Biochemist: The target is CsgH, a chaperone of curli-like amyloid fiber formation from Bradyrhizobium sp.: MAIGCRIGVTAEGEAIRIDAIASSRKDASGRYRLDIKKASAGGASHNIQSGEFNLEANSEKILSTTFLGASDAGHFEVRLVLDSDSGSVSCVSP

The starting binder is a nanobody: QVQLQESGGGLVQPGGSLRLSCAASGSITSNYDMGWYRQAPGKQREPVAISFSSGSTYYAEPVKGRFTISRDNAQNKVYLQMNSLKPEDTAVYYCWLLDKTRREESWGQGTQVTVSS

Predicted structure:
């Protein structure tokens, strides 16, 4: 596939930073959907984000950044789906 | 290249208020997140309040209900209104900008906030 999907997860103090990342070997455009499910002592939630993306050949972009609290560690699932003119890819974390 | 300049820090008593301001200049795209991190002595830098390009916001749990972020997209500025300040809010507050197109983060120099009797 010319397009690639990646989810970055980084601890930043008492927060967890989640970056949805798209890459491509060729010029590409399309839409993304980011689905974040979490369950914690405070309850459960399901966040869905979507939008368009445009990538130049051999480039990478952050499509979105989301922050979760430390209490959500081990209690979340992230799925990123990229739909482009040349196909679809998806990735999950963890 | 984005330059960030903070202002508004200082010394305040518990229960008091401060308002931080940050202006971004330089090569700014329209697709950026902007907000505030803080770093207390001996701790890791952590996000406090973020205004996303989508218009949504993030607040760290310890500051919810006390801090309010606002954003002026025309001037590329963010503000942090800090009410009901506590000693544990003492930290250097850093303005932060994420250019999502270039995958670049920019940081201000930091402004000290001290909450003490």
């Amino acid at each position: 596939m010319a397009i690639g999907c990646r989810i970055g997860v980084t601890a930043e103090g008492e927060a967890i930073r989640i970056d949805a990342i798209a890459s491509s070997r060729k010029d590409a455009s399309g839409r993304y959907r980011l689905d974040i499910k979490k369950a914690s002592a405070g309850g459960a939630s399901h966040n869905i984000q979507s939008g368009e993306f445009n990538l130049e050949a051999n480039s990478e972009k952050i499509l979105s950044t989301t922050f979760l609290g430390a209490s959500d560690a081990g209690h979340f699932e992230v799925r990123l789906v990229l739909d482009s003119d040349s196909g679809s890819v998806s990735c999950v974390s963890p | 290249q984005v330059q960030l300049q903070e202002s508004g820090g200082g010394l305040v008593q518990p229960g008091g208020s401060l308002r931080l301001s940050c202006a971004a200049s330089g090569s700014i795209t329209s697709n950026y997140d902007m907000g505030w991190y803080r770093q207390a002595p001996g701790k890791q830098r952590e996000p406090v309040a973020i205004s996303f390009s989508s218009g949504s916001t993030y607040y760290a749990e310890p500051v919810k209900g006390r801090f309010t972020i606002s954003r002026d997209n025309a001037q590329n500025k963010v503000y942090l209104q800090m009410n009901s300040l506590k000693p544990e809010d003492t930290a250097v507050y850093y303005c932060w900008l994420l250019d999502k197109t270039r995958r670049e983060e920019s940081w201000g120099q930091g402004t000290q906030v001290t909450v003490s009797s």

Where do they meet?

Structural biologist: Mostly along the target's strands. All structures and binding outcomes here are computed, not measured, and numbering runs sequentially along each chain, with no antibody scheme.

The binder's CDR3 lies against target residues E60, K61 and I62, and its E105 forms a salt bridge with target R17. Binder I50, F52 and Y58 in CDR2 gather around target F67, along with framework P47. Also from the framework, Y37 hydrogen-bonds to target E12, while Q44 and E46 bond to the backbone of target loop residues G13 and E14.

Biochemist: Is the D33F variant predicted to bind more strongly than the start?

Structural biologist: No, much more weakly. Binder D33, in CDR1, only grazes target T65, yet with phenylalanine there the complex cannot be modelled reliably. The ring may be too bulky, or the aspartate may do something its contacts don't reveal.

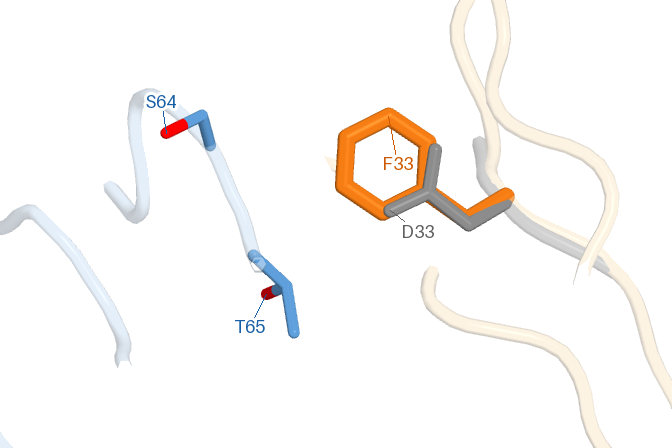
D33F overlaid on the earlier pose near target S64 and T65, with the old side chain gray, the new one orange and target residues blue. Throughout, dashed lines are the polar contacts of just the one model drawn; the text follows the consensus of the predictions, so the two can differ.

Biochemist: Rate E104A: helps, hurts, or neutral?

Structural biologist: It hurts predicted binding badly. Binder E104, in CDR3, has no consistent contact with the target, but the alanine variant finds no convincing pose. The contacts don't explain this; perhaps the glutamate supports the loop's shape.

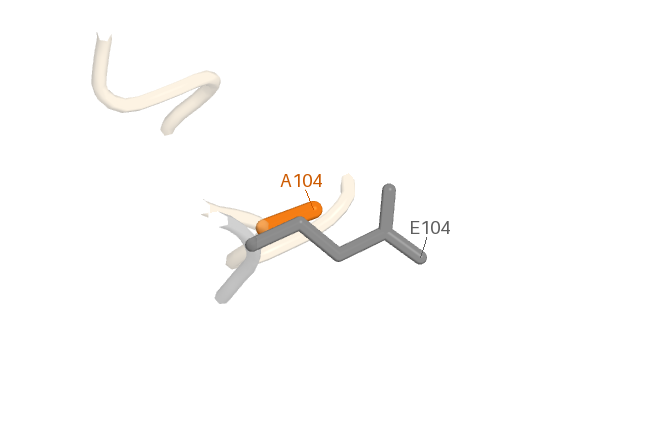
E104A overlaid on the earlier pose, with no target residue near enough to draw.

Biochemist: Rank Y58G against the running best: which binds more strongly?

Structural biologist: The running best, still the starting design, is predicted to be far stronger. Binder Y58 rests against target F67, and with glycine the binding arrangement becomes uncertain. Removing the side chain probably leaves that hydrophobic ring less covered.

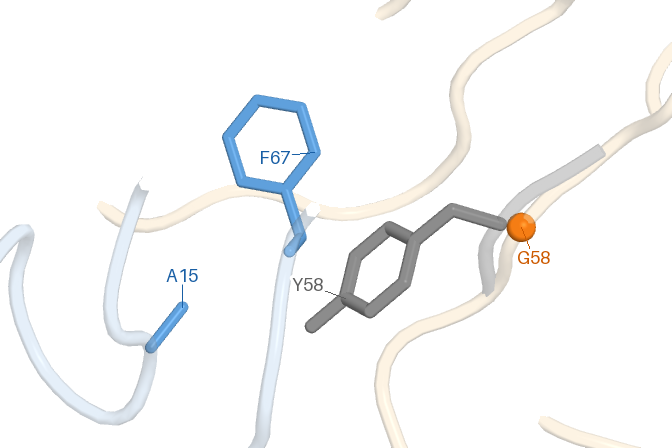
Y58G overlaid on the earlier pose beside target A15 and F67.

Biochemist: K100G: keep or toss, binding-wise?

Structural biologist: Toss; predicted binding falls sharply. Binder K100, in CDR3, lies against target I62 and shares a backbone-to-backbone hydrogen bond with it. The variant has no dependable pose. Glycine could still make that bond, but it offers no side chain for packing and may loosen the loop.

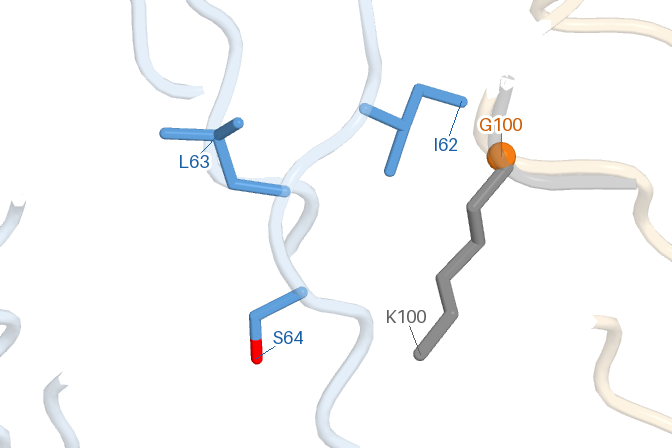
K100G beside target I62, L63 and S64.

Biochemist: Is D33G expected to bind more strongly?

Structural biologist: No, far more weakly. In place of the light touch on target T65, there is again no reliable pose. Glycine cannot crowd anything, so bulk alone doesn't account for both losses at binder position 33.

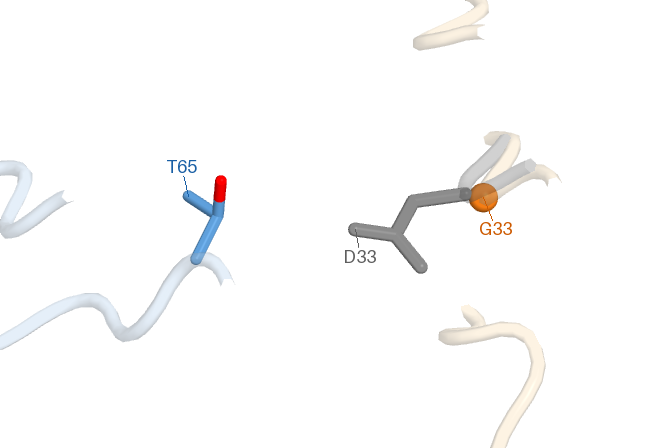
D33G overlaid on the earlier pose near target T65.

Biochemist: How does Y58F rate?

Structural biologist: It hurts predicted binding, though less than glycine did. Phenylalanine sits against target F67 just as tyrosine does. Only the hydroxyl is gone, so that group seems to contribute, although no hydrogen bond from it to the target shows up.

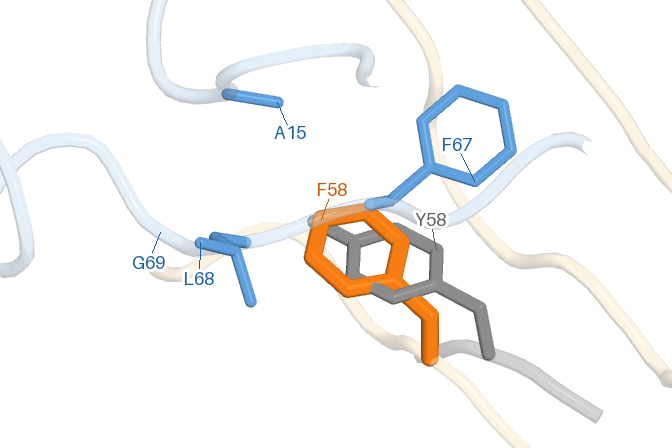
Y58F beside target A15, F67, L68 and G69.

Biochemist: Which ranks higher, L98I or the running best?

Structural biologist: The running best, by a wide predicted margin. Either side chain at this CDR3 position touches target I62, but with isoleucine the binder shifts and its R103 loses its packing against target K61. Isoleucine branches closer to the backbone than leucine, which may nudge the loop out of place.

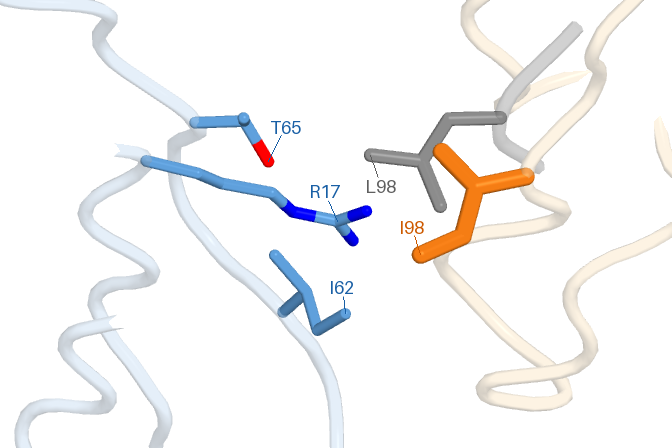
L98I among target R17, I62 and T65.

Biochemist: Keep or toss K100Y?

Structural biologist: Toss; computed binding is much worse. Lysine's packing and backbone bond at target I62 give way to a complex with no trustworthy pose. A broad, rigid ring is apparently no substitute for a slender, flexible, charged chain.

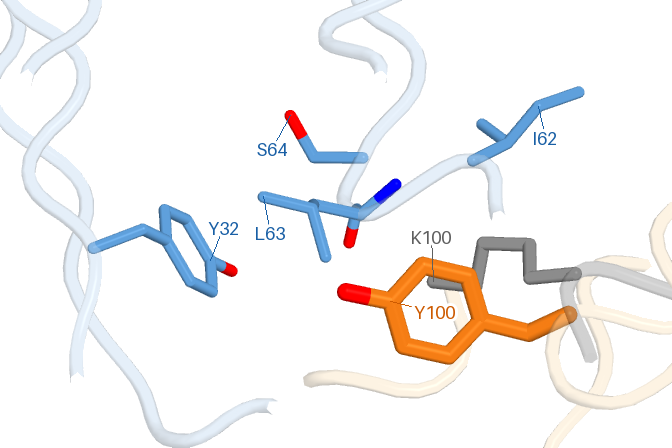
K100Y overlaid on the earlier pose near target Y32, I62, L63 and S64.

Biochemist: Is Y58L predicted to strengthen binding?

Structural biologist: No, it weakens it greatly. Leucine is hydrophobic, yet the binder no longer settles convincingly against target F67. Since phenylalanine kept that contact, a flat aromatic ring seems to matter beyond simple greasiness.

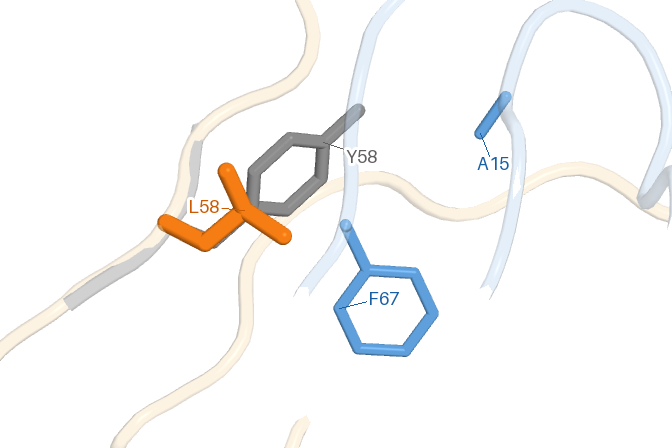
Y58L overlaid on the earlier pose beside target A15 and F67.

Biochemist: Does D33V help, hurt, or make no difference?

Structural biologist: It hurts predicted binding severely. Valine is close to aspartate in size, but also leaves the pose unresolved. With large, tiny and medium replacements all losing, I infer that the carboxylate matters, possibly within the binder itself. The faint contact with target T65 doesn't explain it.

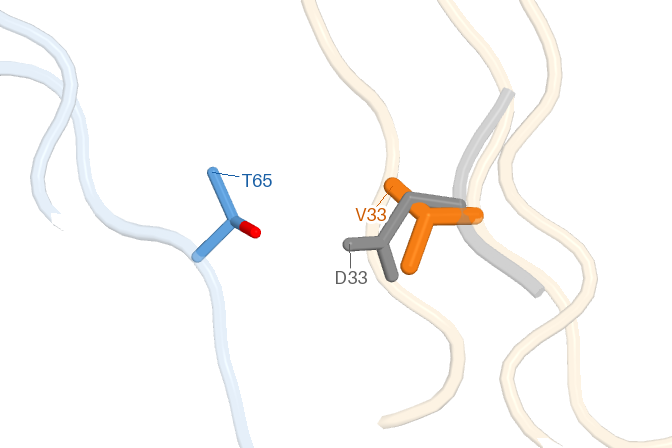
D33V overlaid on the earlier pose near target T65.

Biochemist: Rank R103K against the running best.

Structural biologist: The variant is predicted to be stronger and becomes the running best. Binder R103, in CDR3, lies across target E60, K61 and I62, with both a salt bridge to E60 and a hydrogen bond to its backbone. Lysine keeps the salt bridge and the packing on E60 and I62, drops the hydrogen bond and the K61 contact, and sits near the like charge of target R6.

Those contacts don't explain a gain. Perhaps the slimmer side chain fits more easily while preserving the charge pair.

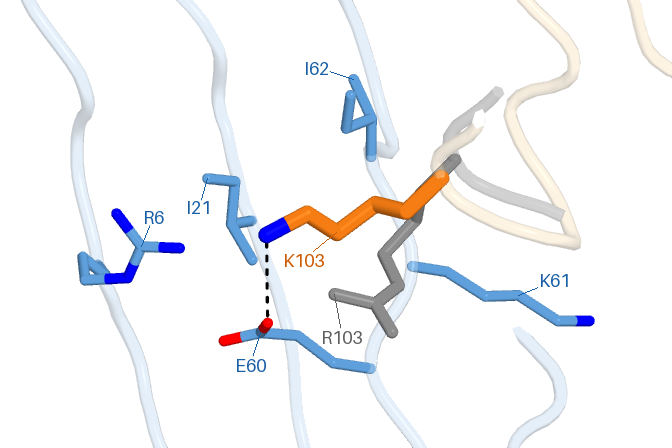
R103K among target R6, I21, E60, K61 and I62.

Biochemist: With K103 in place, keep or toss I50F?

Structural biologist: Toss; predicted binding drops steeply. Binder I50 nestles against target F67, and the variant yields no credible pose. With the binder's F52 and Y58 already around that ring, another aromatic may overcrowd it.

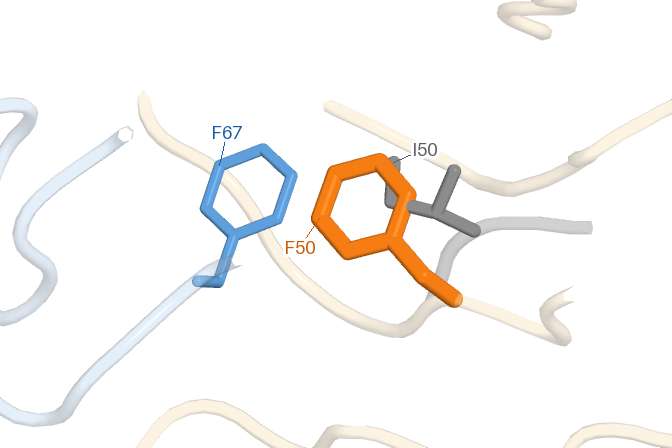
I50F beside target F67.

Biochemist: Is Y58N predicted to bind more strongly?

Structural biologist: No, much more weakly, and its placement is uncertain. Asparagine is polar but has no ring to lay against target F67. Across the substitutions at binder position 58, the ring appears to matter most, with the hydroxyl adding something further.

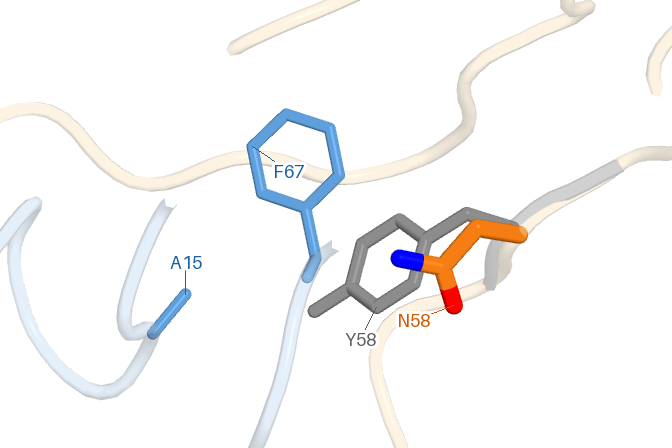
Y58N overlaid on the earlier pose beside target A15 and F67.

Biochemist: Rate T101S.

Structural biologist: It helps predicted binding, so the running best now carries R103K/T101S. Binder T101, in CDR3, presses against target K61, whereas serine only brushes E60 and K61. Elsewhere, binder E105 is no longer close to the like charge of target E12. Shedding a methyl group may let the loop settle in a way that eases that repulsion.

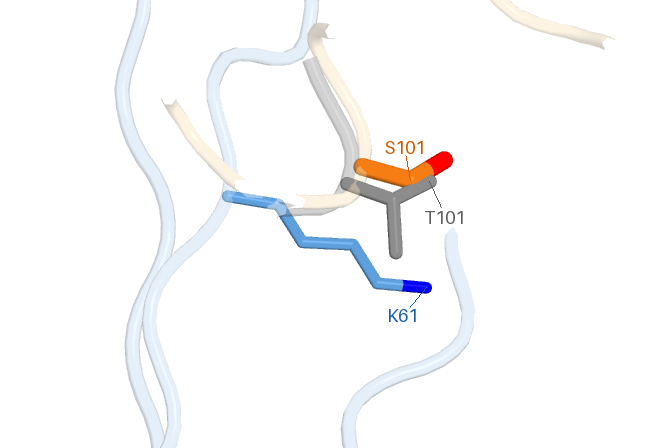
T101S beside target K61.

Biochemist: Which binds more strongly, K100R or the running best?

Structural biologist: The running best is predicted to be far stronger. Arginine retains the packing and backbone bond with target I62, and even adds a hydrogen bond to the backbone of target L63, so the contacts don't account for the loss. Given glycine and tyrosine too, the position seems to need lysine's particular shape, and positive charge alone is not enough.

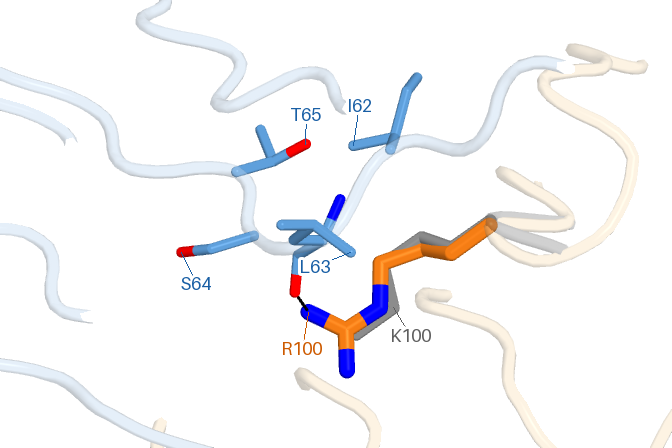
K100R beside target I62, L63, S64 and T65.

Biochemist: I50D: keep or toss?

Structural biologist: Toss; predicted binding worsens. The binder adopts a different pose, in which aspartate forms a salt bridge with target R31 instead of touching F67. Burying a charge against an aromatic ring is costly, which may drive the move. Together with I50F, this suggests a need for a medium-sized hydrophobic side chain.

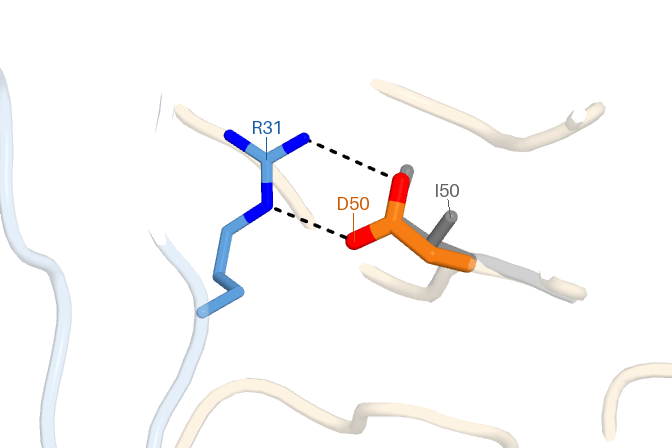
I50D near target R31, with the old binder overlaid on the new pose.

Biochemist: Is E105Y expected to bind more strongly?

Structural biologist: No, far more weakly. Binder E105, in CDR3, pairs with target R17. Tyrosine cannot form that salt bridge, and no well-defined pose emerges. The lost charge is the likely cause, though added bulk could contribute.

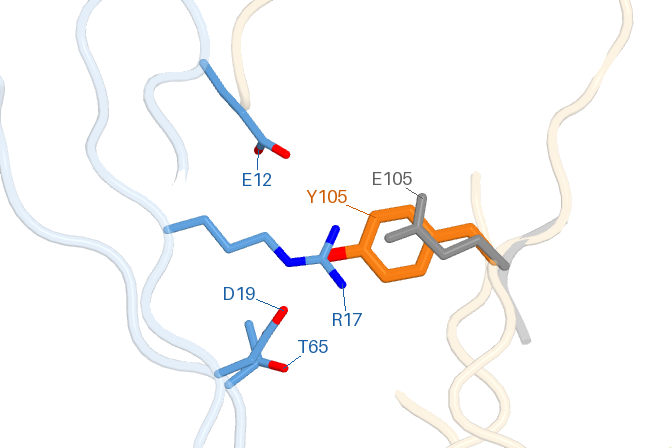
E105Y overlaid on the earlier pose near target E12, R17, D19 and T65.

Biochemist: So which design is best overall?

Structural biologist: The one carrying T101S/R103K. Its predicted binding is far better than the start's, and its interface is modelled with confidence. In it, binder K103 also touches target I21, and binder F52 reaches target T65 as well as F67. Its sequence is: QVQLQESGGGLVQPGGSLRLSCAASGSITSNYDMGWYRQAPGKQREPVAISFSSGSTYYAEPVKGRFTISRDNAQNKVYLQMNSLKPEDTAVYYCWLLDKSRKEESWGQGTQVTVSS

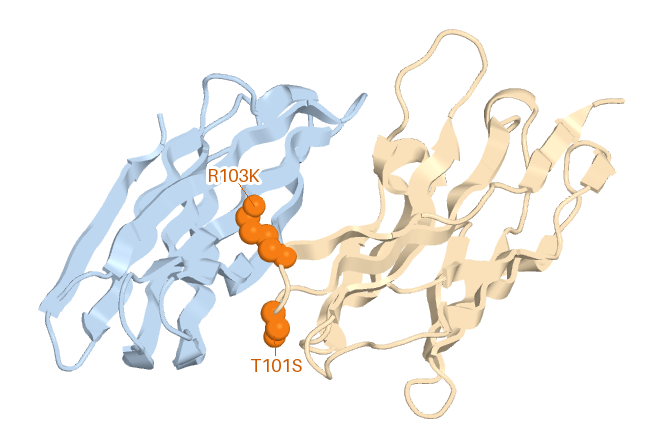
The whole final complex, with the target pale blue, the binder pale orange and the side chains of T101S/R103K as orange spheres.

Biochemist: What does this target want from a binder?

Structural biologist: The predictions favor a closely fitted hydrophobic cluster around target F67, with isoleucine at binder position 50 and tyrosine at 58. Binder P47 and F52 complete that cluster, and Y37, Q44 and E46 hydrogen-bond to target E12 through E14, though none of these was varied.

At target I62, they favor the binder's L98 and K100, including the backbone bond from K100. Nearby, they prefer a small serine at 101 and complementary charges: binder K103 for target E60, and binder E105 for target R17.

They argue against extra bulk or negative charge at 50, losing the ring or hydroxyl at 58, and replacing binder D33 or E104 just because they make little contact. Even conservative substitutions need caution, since L98I and K100R keep their local contacts yet are predicted to bind far more weakly.